Engineer: The target is a DUF5753 domain-containing protein from Nocardia cyriacigeorgica: MTDTTIRPWSLETIVARQHSIAEIESGNDIQRGYESEIIPGLLQTRAYASAVIATCLELGGHRDDDVEDAVAAREGRQVAWRASGGRGHFLIAEQALYTGVGSREVMIEQLRALRELPAGTTLGIIPRTARFLPVTAFALYRDRVALETLTAAVFRSDATELARYREVFDRLAEQSVTGEAATALIITAINSHHHDDTN

The starting minibinder is: SEDDRELREIVKRILRRALEKMEKNPGFSPKIKAYLIFVIDNFLEQLFENSPKFGEVKRLEKRAERAKSAEELKEIVRELLRLLDEAE

Structure prediction before any mutation:
């Protein structure tokens, strides 16, 4: 068995990728990941997901897909995840609350949705002043880590490397704030989006 | 605004919990100090940015940066709670 799998975006549609992710997710009791730029896909509103997917189709080199079909496939993942108990530990950089996706109204709607997560899910927000760690976004599964590059999904299953990603996930979690402090950061970001468009 | 009112109430709860932790765990905690400074910098400064009390918030932040005892930190939290209550 190889310890690396590379899946170029040019060889699959976003719909096909969503189904592949759903299959991996079905083998895991809890979903774990770190996002530095955007809100995790399982936590996205329809409008936010539509804007992300439109950008991915424009720039990512995926085989052409209908935005509506791709959004529906992502919603299918979200439905399945919630039906299985909605258990997750999601880490985001504070920057993800501010990275522009869609309109101001799309961003505000998305940020409000982060306050309505399933009881089995923790959202940790890493403050913008947190100490540097040399890692980008990743999804952490029982038997592999998933990474995305500009041109491909990359899966790593080497035991030593997987242990390093688990350690880094724990370090990121230690840097994060949760609960009411995370809610306060979300409200702060909502206020900022309101002020950006007024006066 | 309604969001500002909600943020103020959340920050009050955060501060009360920090005070309770310090009352139950005697001794200075650098982690609690850092958390208090984070709370002031990220939430209290914005809540008071257009208030005549902003200078007091800034002075309390500097006191927290210099604090070396749990009693100093508790006094600072009590003052911040008083400022939040008065701003209503």

All structures and binding outcomes here are computed rather than measured.

With this design as the parent, would one expect E6W+R13W+F38M to weaken binding?

Analyst: Yes, far weaker binding is predicted, with no reliable pose. In the parent, helix 1 residues E6 and R13 form salt bridges with target R115 and E180, and F38 in helix 2 rests on target P127, V177 and L185. Tryptophan cannot replace either charge, which may explain the loss.

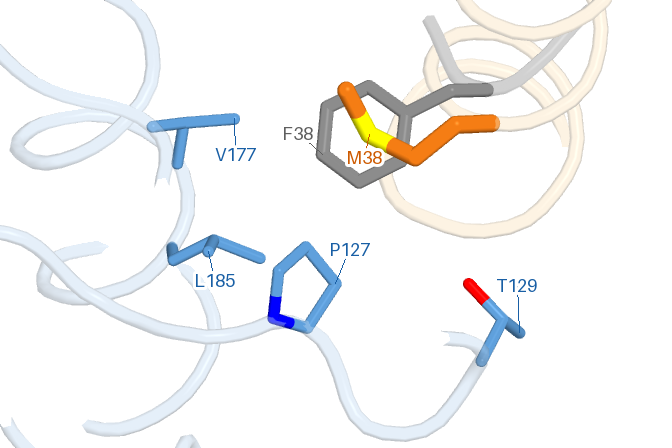
F38M near target P127, V177 and L185, with the old side chain gray, the new one orange and target residues blue. Throughout, dashed lines are the polar contacts of just the one model drawn; the discussion ignores those that don't recur across predictions.

Engineer: What is the net effect of D3L+F43P?

Analyst: A predicted gain in binding, so this mutant becomes the parent. D3 lay against target I187, and leucine reaches I190 too, plausibly a better match for those nonpolar side chains. Proline in helix 2 keeps phenylalanine's contacts with target A184 and L185. Neither mutation can be credited alone.

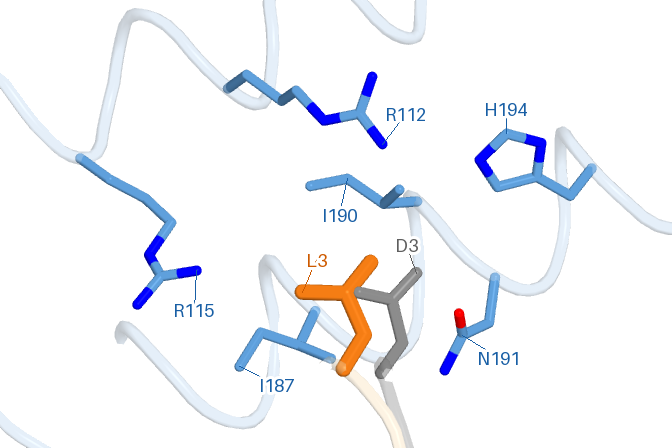
D3L near target I187 and I190.

Engineer: Is A34Q+Y35F+F38M expected to improve, impair or maintain binding?

Analyst: It is predicted to improve binding, and all three mutations carry forward into the new parent. Q34 and F35 only graze the target. F38, which in the last parent leaned on target T129, gives way to a methionine touching P127, V177 and L185, while binder I37 and D41 now meet T129. A flexible nonpolar chain may fit that patch well, though its contribution isn't isolated.

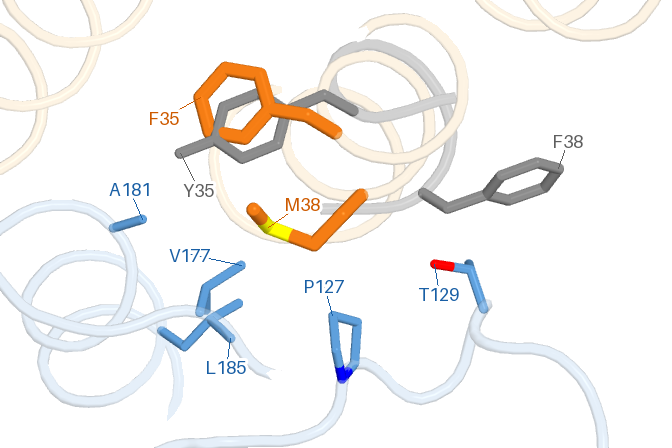
F38M and Y35F near target P127, V177, A181 and L185.

Engineer: Would Q46D+N50Y be expected to bind less well than the parent?

Analyst: Yes, weaker binding is anticipated, so the parent stays. Q46 in helix 2 hydrogen-bonds to target N191, S192 and the backbone of T188. Aspartate, shorter and unable to donate hydrogen bonds, keeps only the N191 bond. Loop position 50 makes no lasting contact either way, which points toward Q46D.

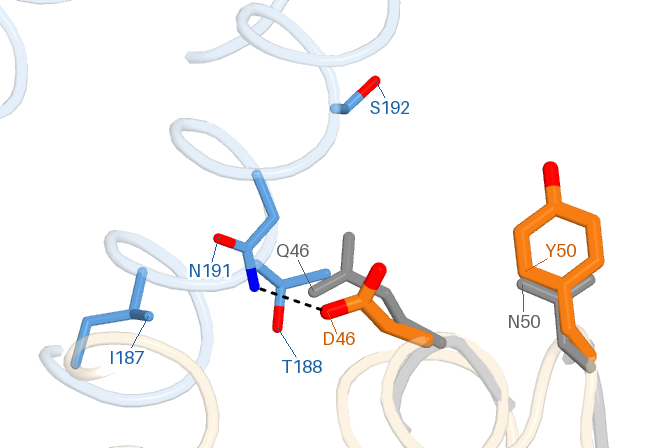
Q46D and N50Y, with target T188, N191 and S192.

Engineer: What does E6Y+D41A+Q46A do to binding overall?

Analyst: A large loss is predicted, and the pose shifts. Y6 trades the salt bridge with target R115 for a hydrogen bond and packing against R112. A41 loses aspartate's salt bridge with target R128, and A46 holds only N191. Three polar anchors are disturbed together, so their shares are unclear.

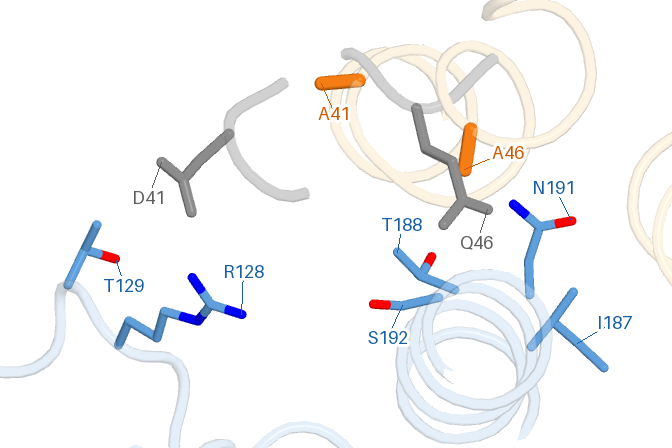
Q46A and D41A near target R128, T129, T188 and N191.

Engineer: Can you estimate the effect of D4P+L7D?

Analyst: It is expected to impair binding severely, and the binder docks differently. P4 loses aspartate's hydrogen bond to target N191. L7 covered target A184 and I187, whereas D7 ends up by V79, paired with R82. A charge probably suits the original nonpolar site poorly.

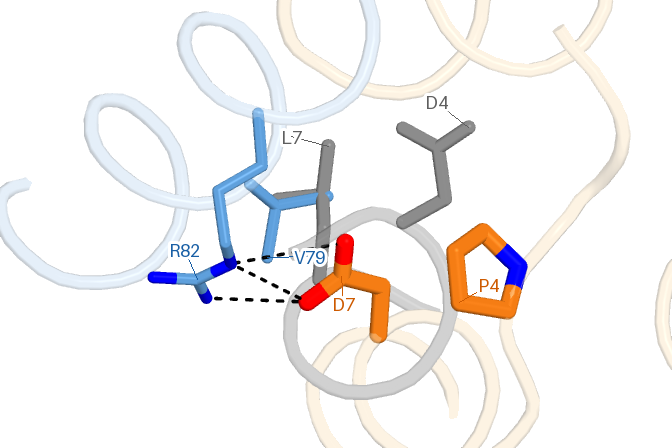
L7D and D4P with target V79 and R82, the old binder overlaid on the new pose.

Engineer: Would one anticipate weaker binding from E6I+I14N+M38Y?

Analyst: Yes, much weaker, and no pose is predicted with confidence. Isoleucine cannot pair with target R115, asparagine makes position 14 polar where it packed against target E180 and A181, and tyrosine adds bulk at 38. Any of these could contribute.

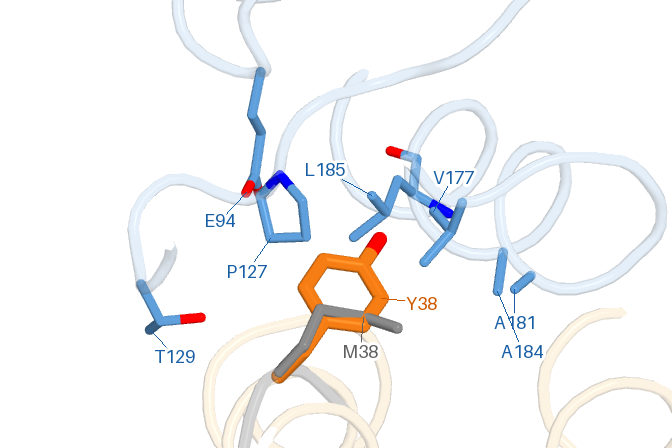
M38Y overlaid on the parent's pose, near target P127, V177 and L185.

Engineer: What is the net result of I10T+I37L+M38E?

Analyst: A predicted loss in binding. The smaller T10 keeps target E180 but loses T183, and L37 leaves target T129. E38 hydrogen-bonds to T129 but gives up V177 and L185, as might be expected of a charge beside nonpolar residues. Binder D41's salt bridge with target R128 also goes, as does binder N42's hydrogen bond to target E94.

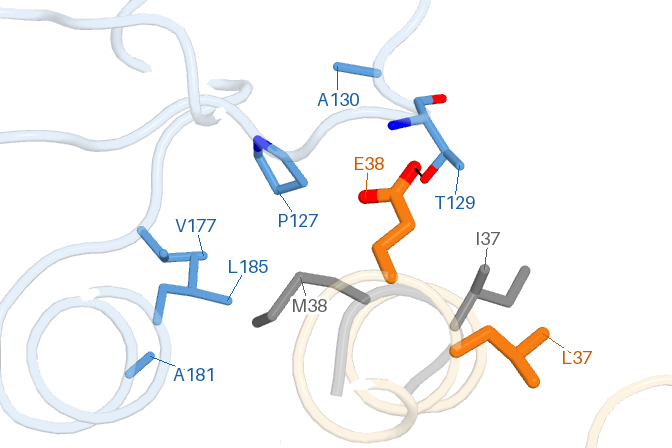
M38E and I37L near target P127, T129, V177 and L185.

Engineer: Is L7F+R13Q+Q46E likely to help, hurt or change nothing?

Analyst: It is predicted to hurt binding badly, with a shifted pose. The larger F7 leaves target A184 for T188 and N191, while keeping I187. Neutral Q13 loses target E180, and E46 retains only the hydrogen bond to N191. The ring may displace helix 1, since binder E6 switches from target R115 to R112.

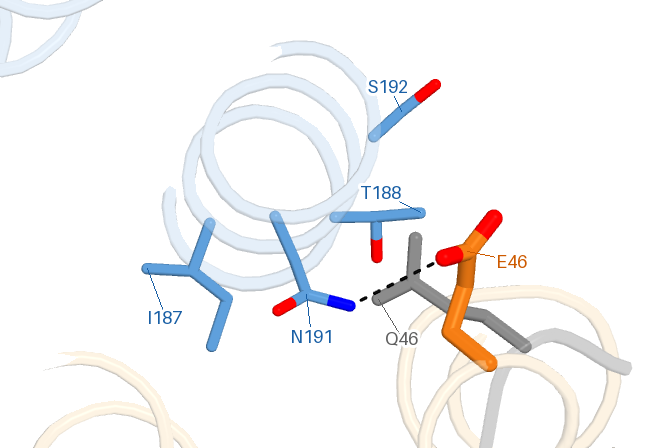
Q46E near target T188, N191 and S192.

Engineer: Should M38F+Q46R bind less well than the parent?

Analyst: Yes, the prediction is far weaker binding. F38 touches the same target residues as methionine, but binder I37 and D41 lose their hold on the target loop at R128 and T129. R46 bonds to target H195 instead of T188, N191 and S192, perhaps because it is too long for glutamine's site.

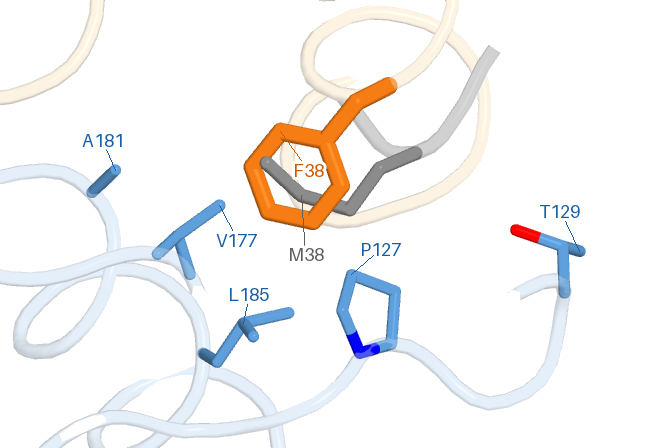
M38F near target P127, V177 and L185.

Engineer: Where does R13H+Q46E leave binding?

Analyst: At a large predicted loss. H13 still hydrogen-bonds to target E180, but the salt bridge is gone. E46 rests on target T188 with none of glutamine's hydrogen bonds. Glutamate has nearly the same shape, so the missing amide donor may matter.

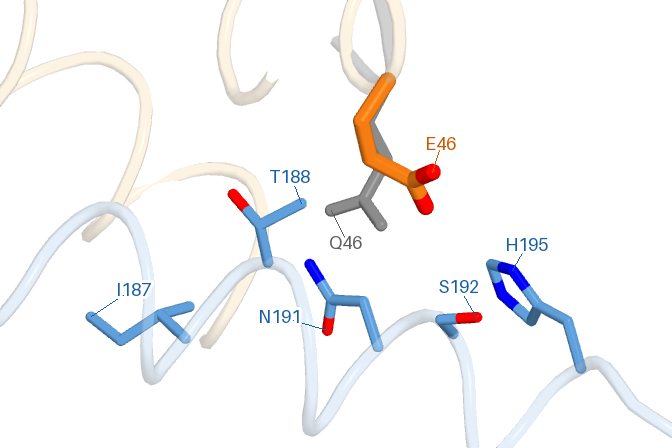
Q46E beside target T188, N191 and S192.

Engineer: Is L3E+D4Q predicted to improve, impair or maintain binding?

Analyst: It is expected to maintain binding, and the parent is kept. E3 exchanges leucine's packing on target I187 for a salt bridge with R112. Q4 loses the hydrogen bond to target N191, only brushing it and H195. The new charge pair may offset those losses, or this end of helix 1 may simply be tolerant.

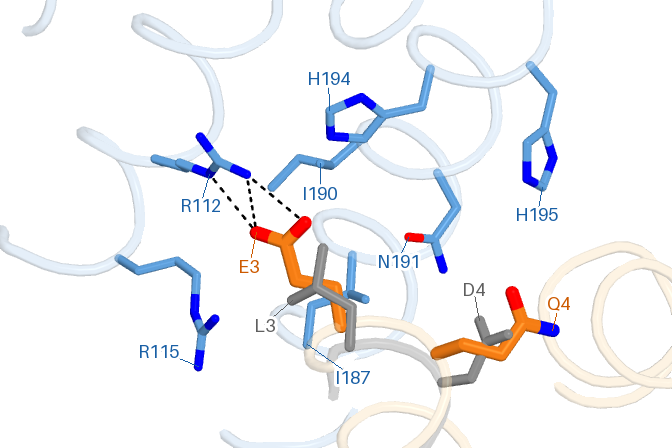
L3E and D4Q near target R112, I187, N191 and H195.

Engineer: Would one expect L7Y+R17E+M38Q to weaken binding?

Analyst: Yes, greatly, and the predicted pose is unreliable. R17 formed a salt bridge with target E180, which glutamate would be expected to repel. Tyrosine may crowd target A184 and I187, and glutamine brings a polar group to methionine's nonpolar patch.

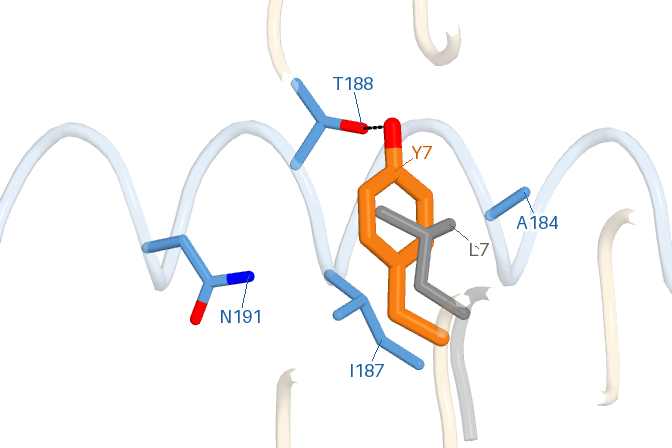
L7Y near target A184 and I187.

Engineer: What is the net effect of L3I+F35M+P43H?

Analyst: A large predicted loss. I3 touches target I187 and I190, M35 loses a marginal contact with A181, and H43 keeps A184 and L185 while adding a hydrogen bond to T188. These contacts hardly explain the drop, although binder I37 loses target T129 and binder M38 loses L185.

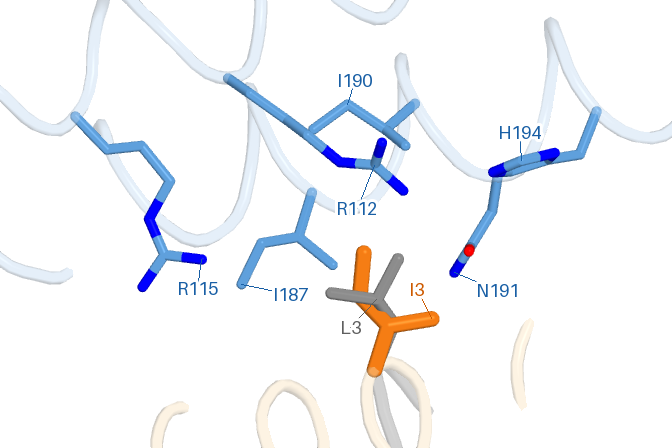
L3I near target I187 and I190.

Engineer: What is your estimate for L7E+I14N+N42S?

Analyst: Predicted binding is much impaired, and the binder adopts another pose. E7 pairs with target R82, N14 bonds to target E75, and S42 loses asparagine's contacts with target E94, R128 and T188. Making positions 7 and 14 polar probably removes packing that held helix 1 in place.

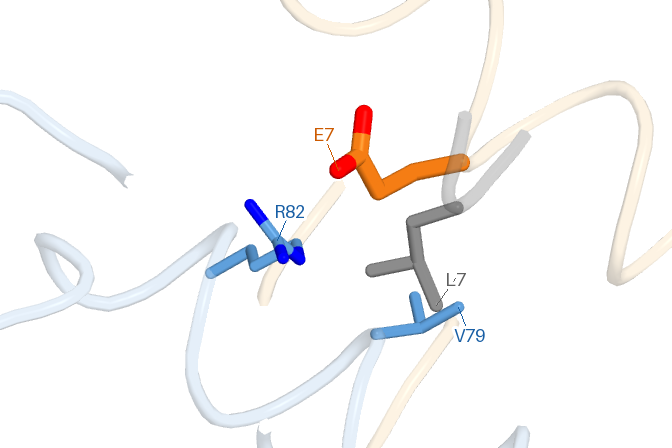
L7E with target V79 and R82, the old binder overlaid on the new pose.

Engineer: Would I14G+Q46I be anticipated to bind less well?

Analyst: Yes, far weaker binding is expected. Glycine loses target A181, scarcely reaches E180 and may loosen helix 1. I46 still lies against target T188, but its side chain cannot make glutamine's hydrogen bonds.

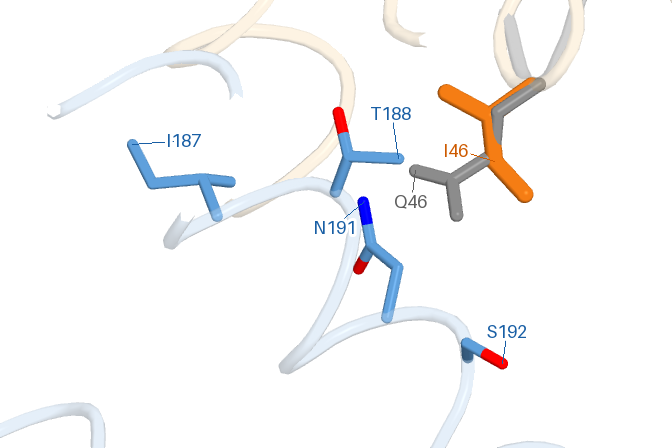
Q46I near target T188, N191 and S192.

Engineer: How does R13V+R17L change binding overall?

Analyst: A large loss is predicted. The two arginines, a helical turn apart, both formed salt bridges with target E180, and neither replacement keeps steady contact with the target. This is the clearest sign that E180 needs a positive partner, though it doesn't separate the two positions.

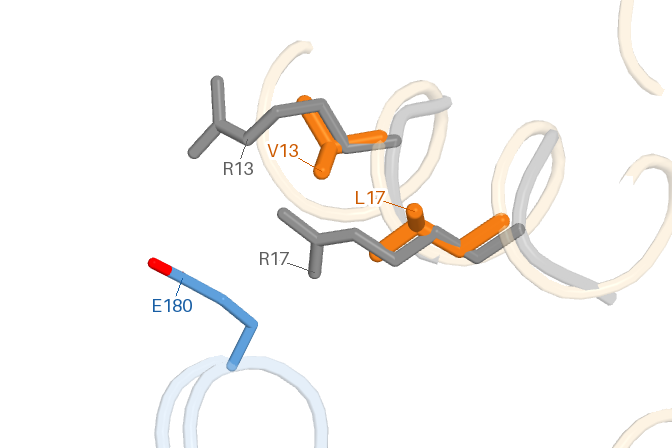
R13V and R17L near target E180.

Engineer: Would you expect P43L+Q46E to improve, impair or maintain binding?

Analyst: It is predicted to impair binding heavily. L43 touches target A184 and L185 as proline did, but E46 loses the hydrogen bonds to target T188, N191 and S192. Binder I37 and M38 also lose target T129 and L185, respectively, as they did with histidine at 43, hinting that a larger residue there unsettles helix 2.

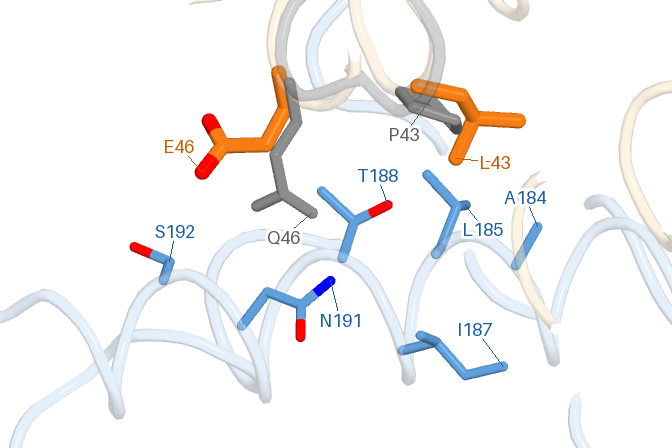
Q46E and P43L near target A184, L185, T188 and N191.

Engineer: Which design comes out best, and what does this target want from a binder?

Analyst: The best carries D3L+A34Q+Y35F+F38M+F43P. It has a confidently modelled interface and is predicted to bind far better than the starting design: SELDRELREIVKRILRRALEKMEKNPGFSPKIKQFLIMVIDNPLEQLFENSPKFGEVKRLEKRAERAKSAEELKEIVRELLRLLDEAE

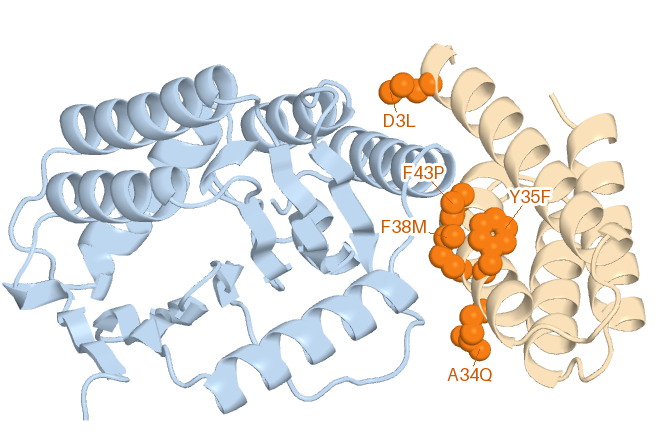
The final complex, target pale blue and binder pale orange, with side chains that differ from the start as orange spheres.

Analyst: The predictions favor a nonpolar center edged by matched polar groups. On binder helix 1, that means aliphatic L7, I10 and I14 along the target helix from E180 to I187, with R13 and R17 pairing with target E180, and E6 with target R115. Positions 3 and 4 appear more forgiving.

On binder helix 2, they favor methionine at 38 against target P127, V177 and L185, and compact proline at 43 against A184 and L185. Binder I37, D41 and N42 hold the target's R128 and T129 loop, with N42 also bonding to target E94. Position 46 appears to need glutamine's amide for target T188, N191 and S192, since every mutant replacing it has weaker predicted binding.

The predictions disfavor charges or rings at 7, polar residues or glycine at 14, polar residues at 38, and loss of the arginine pair. Because mutations always come in groups, these preferences for individual positions remain inferences.